User: The target is a DUF6129 family protein from Aliagarivorans, possibly one domain of it: MSMRNTPIESQLLEKLVLEISAKPEEAAIQQLRQHYPGLPMIVCSEDDMFEREPFQTHEGFDLHLMARSMGCARLTHQLESAAGVIIALHEEE

The starting nanobody, numbered sequentially along its chain: EVQLVESGGGLVQAGGSLRLSCVASGIPYRINNMAWYRQPPGNERDWVATITSRGTFYADSVKGRFTVSRDNAKNTLYLQMNSLEPEDTATYYCWDDLNFIWGQGTLVTVSS

All structures and effects on binding here are a model's predictions, not measurements.

The first trial changes the binder's CDR2, with F to L at position 57 and A to M at position 59. F57 rests on the target's helical residues E26, A27 and Q30, while A59 grazes its Q34. What happens?

Reply: The pair is predicted to be damaging, so the starting design remains the baseline. The variant cannot be placed reliably on the target, and either substitution could be responsible.

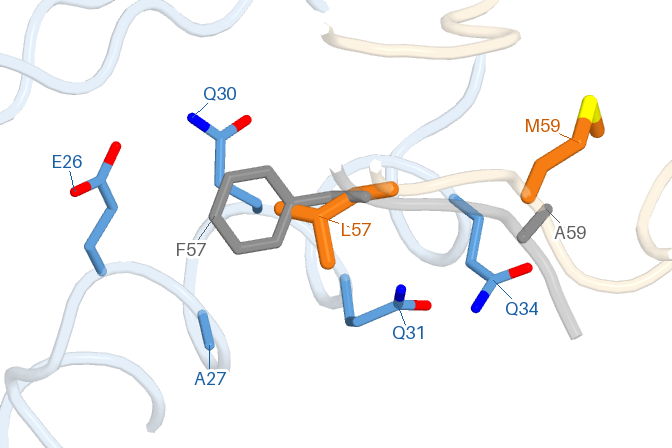
F to L at position 57 and A to M at position 59 near target E26, A27, Q30 and Q34, with old side chains gray, new ones orange and target residues blue. The close-ups each come from a single predicted structure, whose polar contacts are dashed; some don't hold up in repeat predictions, and the text doesn't count them.

User: What about F to H at position 100, in CDR3? F100 packs against target M66 and A73.

Reply: Computed binding goes down sharply, and no dependable pose emerges. Histidine is smaller and more polar, so it probably suits this nonpolar patch poorly.

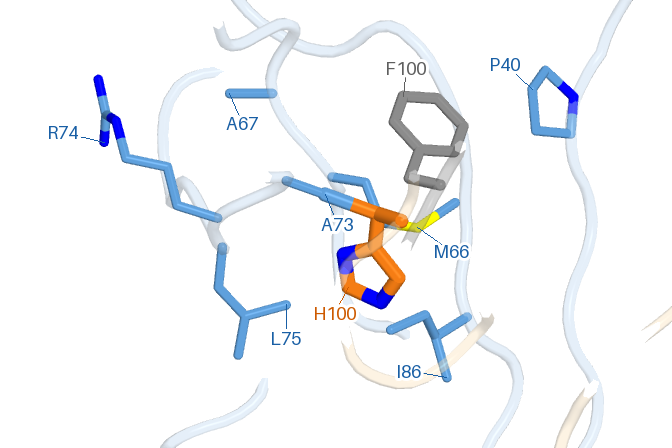
F to H at position 100, with target M66, A73, L75 and I86.

User: And A to K at position 59 alone, where alanine only brushes target Q34?

Reply: This is a predicted gain, and K59 enters the baseline. The lysine lies against Q34, and binder D60 adds a hydrogen bond to that glutamine. Binder L98 meets target D48, while F100 trades its contact with target M66 for a backbone hydrogen bond to A73. The longer side chain probably covers helix surface that alanine cannot reach.

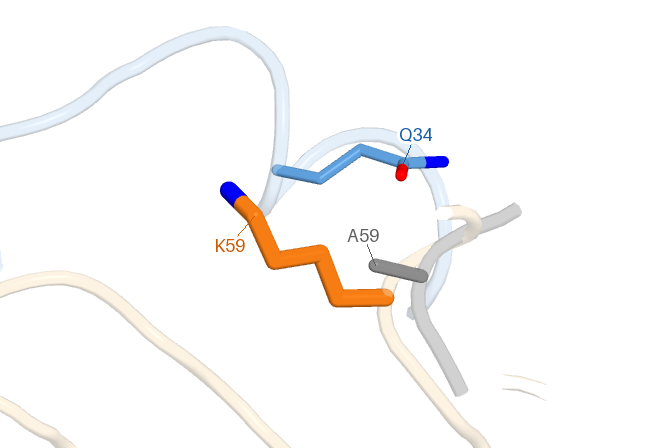
A to K at position 59, with target Q34.

User: Next is F to H at position 57, whose ring sits on target E26, A27 and Q30.

Reply: It is computed to be unfavorable. H57 keeps A27 and Q30 but loses E26, and binder W47 loses target Q30. A smaller, more polar ring seems to cover the helix less well.

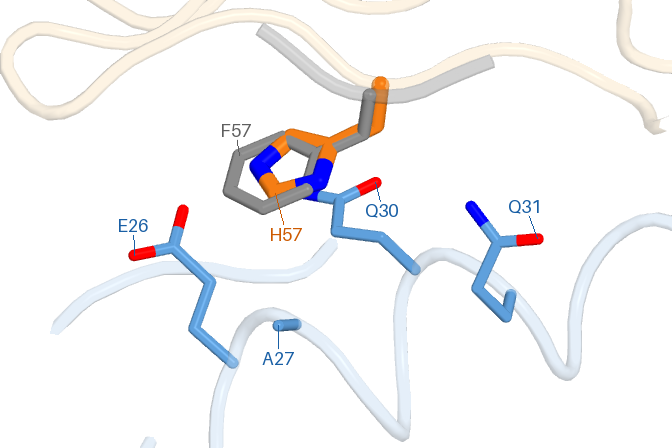
F to H at position 57, with target E26, A27 and Q30.

User: How about A to D at position 35 with N to R at position 99? A35, in CDR1, just reaches target R33, and N99, in CDR3, has no stable contact.

Reply: The pair is predicted to be tolerated, with essentially no change, so the baseline stays. D35 forms a salt bridge with R33, and R99 skims target G71. However, hydrogen bonds from binder Y37 to the target's M41 backbone and from binder T50 to target Q30 disappear. Gains and losses may cancel.

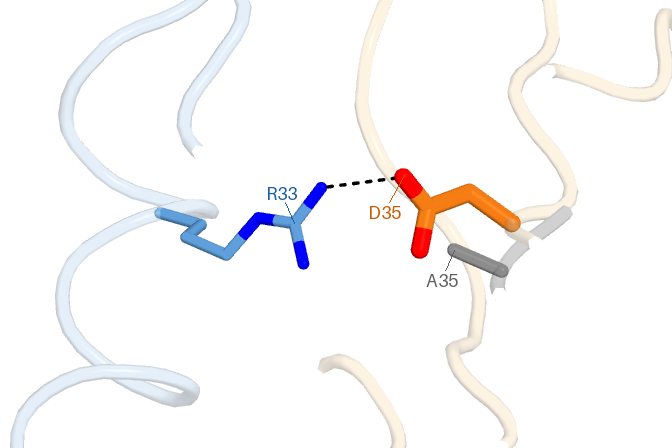
A to D at position 35, with target R33.

User: Now I to L at position 31 and D to E at position 97. I31, in CDR1, makes no lasting contact, while D97, in CDR3, pairs with target R33 and touches I42.

Reply: Computed binding goes up, and both substitutions join the baseline. L31 stays out of contact, and E97 keeps the salt bridge and the I42 packing. Binder D60 gains a hydrogen bond to target Q31, though T50 loses target Q30 and F100 loses its backbone bond. Glutamate's extra reach may help, but this trial cannot separate the two changes.

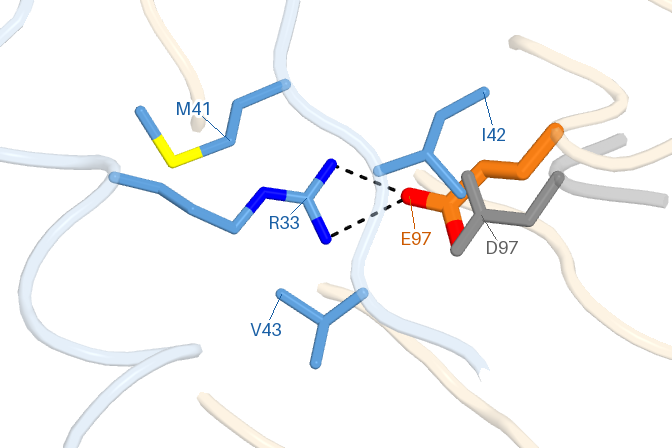
D to E at position 97, with target R33 and I42.

User: What of F to L at position 57 with K to T at position 59? F57 covers target E26, A27 and Q30, and K59 lies on Q34.

Reply: The result is a large predicted loss, with no trustworthy pose. Both replacements offer the helix less surface, which may be the cause.

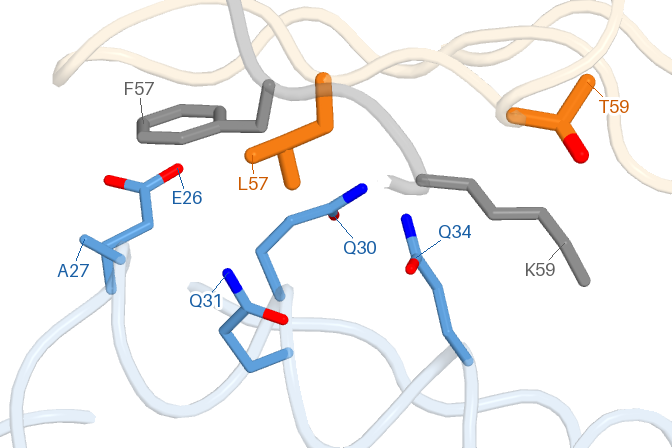
F to L at position 57 and K to T at position 59, with target E26, A27, Q30 and Q34.

User: And T to E at position 50? In the baseline, this CDR2 threonine hydrogen-bonds to target R33.

Reply: It is predicted to destabilize the complex greatly, and the binder's placement becomes uncertain. An acid beside arginine looks attractive, but glutamate may be too long here, or may repel the binder's E97, which already pairs with R33.

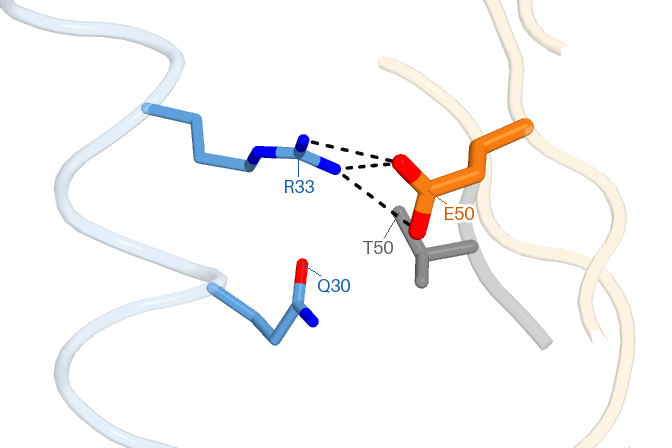
T to E at position 50, with target Q30 and R33.

User: What about E to D at position 97, keeping L31? E97 bridges to target R33 and packs against I42.

Reply: Computed binding falls steeply. D97 still touches I42 but loses the salt bridge, and the hydrogen bonds from binder Y37 to target M41 and from binder D60 to target Q34 go too. Aspartate does reach R33 in the starting design, so length seems to matter in this particular setting. That points to E97, rather than L31 alone, as the source of their joint gain.

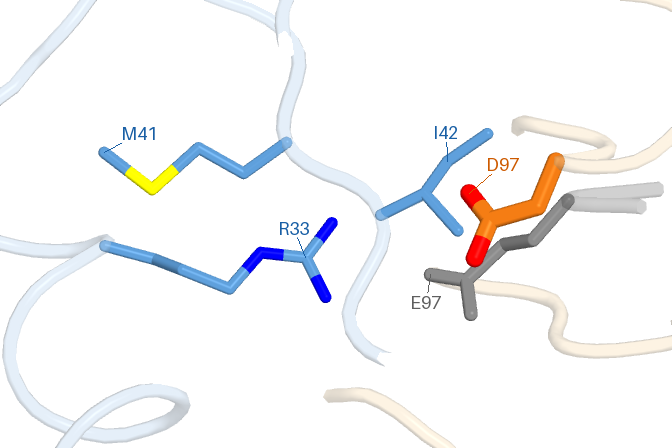
E to D at position 97, with target R33 and I42.

User: Next come F to N at position 57 and E to Y at position 97. F57 lies on target E26, A27 and Q30, and E97 meets R33 and I42.

Reply: Together they are predicted to be very damaging, leaving no reliable pose. Removing both a packing ring and a charged partner for R33 is a likely explanation, though their shares are unknown.

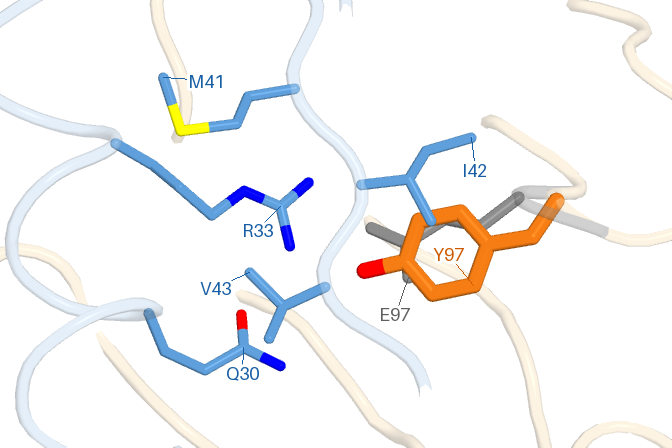
E to Y at position 97 near target R33 and I42, with the variant laid onto the earlier design's pose.

User: How about K to A at position 59 with F to M at position 100? K59 rests on target Q34, and F100 now sits among target I42, A73, R74, L75 and I86.

Reply: That is a predicted loss. A59 only grazes Q34, and binder D60 loses a hydrogen bond to it. M100 touches I42, M66 and A73 but misses R74, L75 and I86. Methionine may fill the patch less fully, although giving up K59 could alone explain the drop.

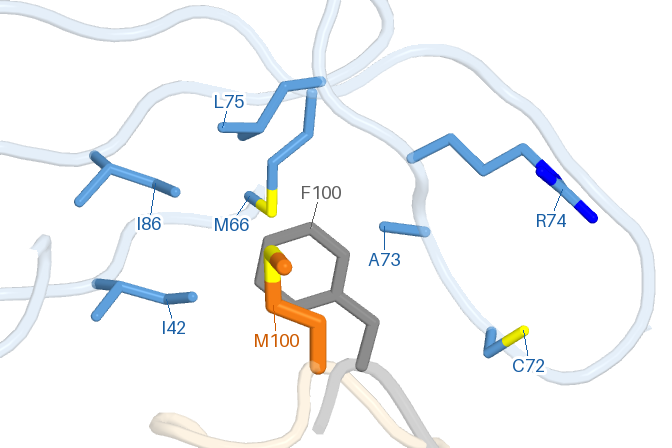
F to M at position 100, with target I42, M66, A73, L75 and I86.

User: And T to Y at position 50 with E to W at position 97? Both old residues engage target R33, and E97 also touches I42.

Reply: The combination is computed to be unfavorable. The binder shifts, with Y50 packing on R33 and I42 and hydrogen-bonding to target Q30 and the V43 backbone. W97 meets target I42, C44, D48 and I86. These new contacts apparently fail to repay the lost salt bridge and binder Y37's lost hydrogen bonds to target R33 and M41.

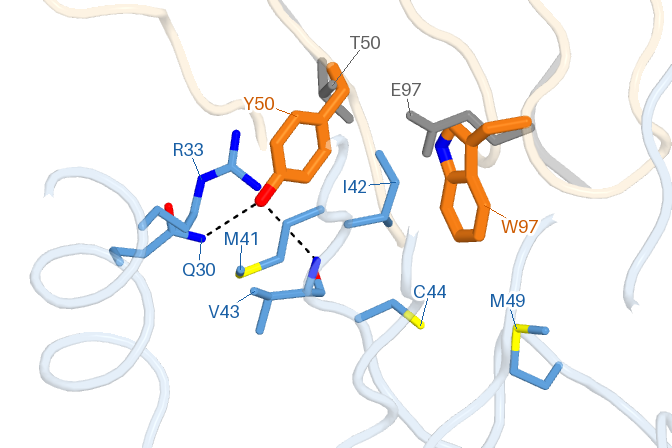
T to Y at position 50 and E to W at position 97 near target Q30, R33 and I42, with the old binder laid onto the new pose.

User: What about A to K at position 35 and Y to K at position 58? A35 brushes target R33, and the backbone of Y58, in CDR2, hydrogen-bonds to target Q31.

Reply: A large loss is predicted, and no convincing pose appears. K35 would put a positive charge beside R33, a plausible source of repulsion, but losing the tyrosine may also contribute.

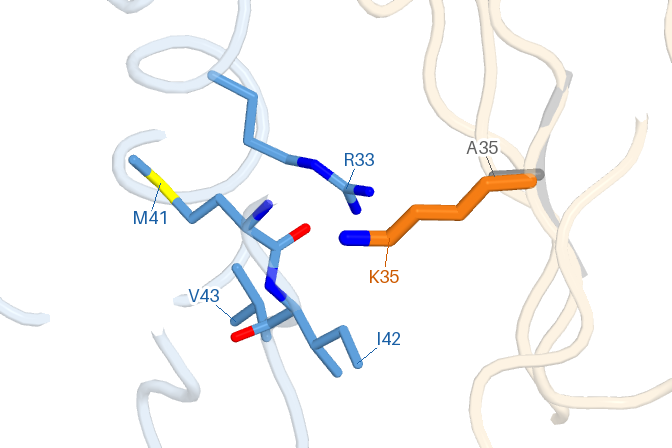
A to K at position 35 near target R33, with the variant laid onto the earlier design's pose.

User: Then F to I at position 57, again over target E26, A27 and Q30?

Reply: It is computed to be strongly unfavorable. I57 retains only Q30, and the binder loses the contacts of Y37 with target R33, W47 with Q30, and D60 with Q31. Since histidine costs less, a broad, flat ring probably matters more here than hydrophobicity alone.

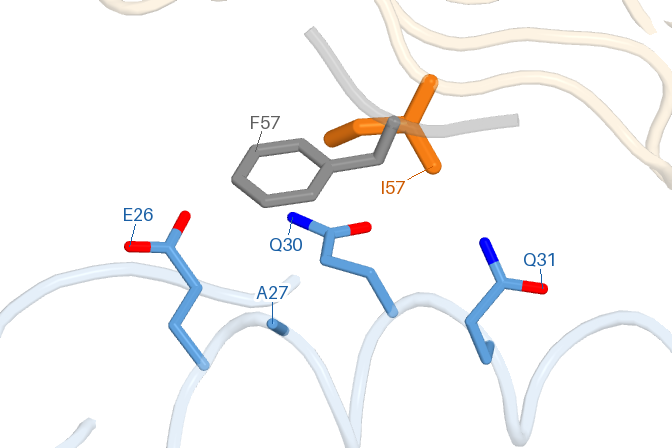
F to I at position 57, with target E26, A27 and Q30.

User: Now Y to S at position 29 with A to D at position 35, both in CDR1. Y29 has no stable contact, and A35 just reaches target R33.

Reply: The pair is predicted to stabilize the complex greatly and becomes the baseline. D35 forms a salt bridge with R33, while S29 stays out of contact. Binder W95 gains packing on target P40 and M41, and binder R45 bonds to the target's S2 backbone, though W47 loses target Q30. A second acid on R33 is an appealing explanation, but D35 gives no net gain alongside R99 on an earlier baseline, so S29 or the surrounding residues may matter too.

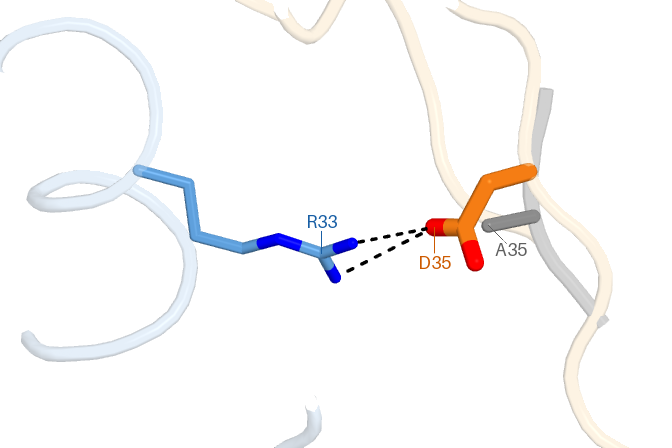
A to D at position 35, with target R33.

User: What about T to Y at position 50 and K to N at position 59? T50 bonds to target R33, and K59 lies against Q34.

Reply: Computed binding drops heavily, and the pose is unresolved. Tyrosine may crowd the residues around R33, and asparagine may be too short to cover Q34, but neither is tested alone.

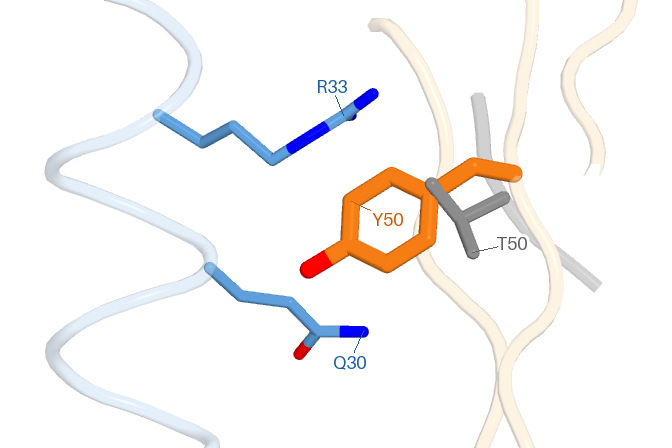
T to Y at position 50, with target Q30 and R33.

User: And D to G at position 35 with I to L at position 101? D35 pairs with target R33, and I101, in CDR3, skims target G71.

Reply: This is predicted to be severely damaging. G35 makes no steady contact, while L101 skims G71 as before. Binder T50 loses its hydrogen bond to R33, and D60 loses its bond to target Q31. The missing salt bridge is the likelier cause, although glycine's flexibility or L101 could contribute.

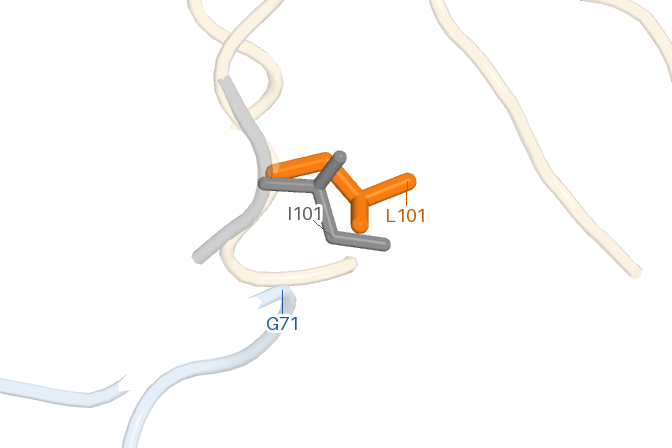
I to L at position 101 near target G71, with the old binder laid onto the new pose.

User: Which design comes out best, and what does this target want?

Reply: The best design carries S29, L31, D35, K59 and E97, a large predicted gain over the start, with a confidently modelled interface: EVQLVESGGGLVQAGGSLRLSCVASGIPSRLNNMDWYRQPPGNERDWVATITSRGTFYKDSVKGRFTVSRDNAKNTLYLQMNSLEPEDTATYYCWDELNFIWGQGTLVTVSS

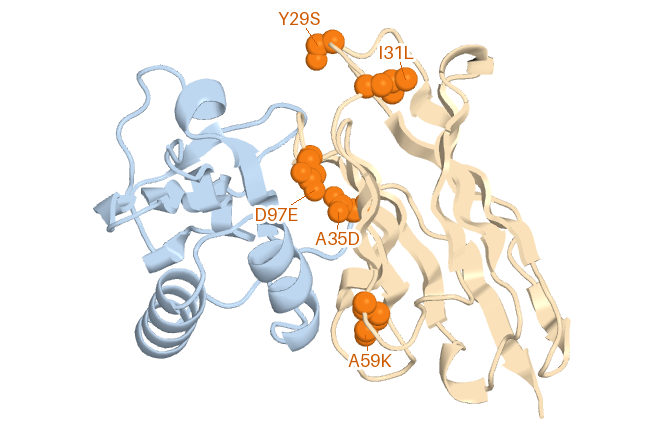
The whole final complex, with the target pale blue, the binder pale orange and side chains that differ from the start as orange spheres.

The predictions favor surrounding target R33 with acids at binder positions 35 and 97, preferably glutamate at 97, and with hydrogen bonds from Y37 and a small T50. Along the same helix, they favor phenylalanine at 57 over target A27 and Q30, and lysine at 59 against Q34, beside D60's hydrogen bonds to Q31 and Q34. The nonpolar patch around target I42, M66, L75 and I86 suits F100, with binder W95 packing alongside.

The predictions argue against smaller or more polar replacements at 57 and 100, and against glutamate at 50 or aspartate at 97. Less certainly, because these changes come in pairs, they also disfavor aromatics at 50 or 97, lysine or glycine at 35, and threonine or asparagine at 59.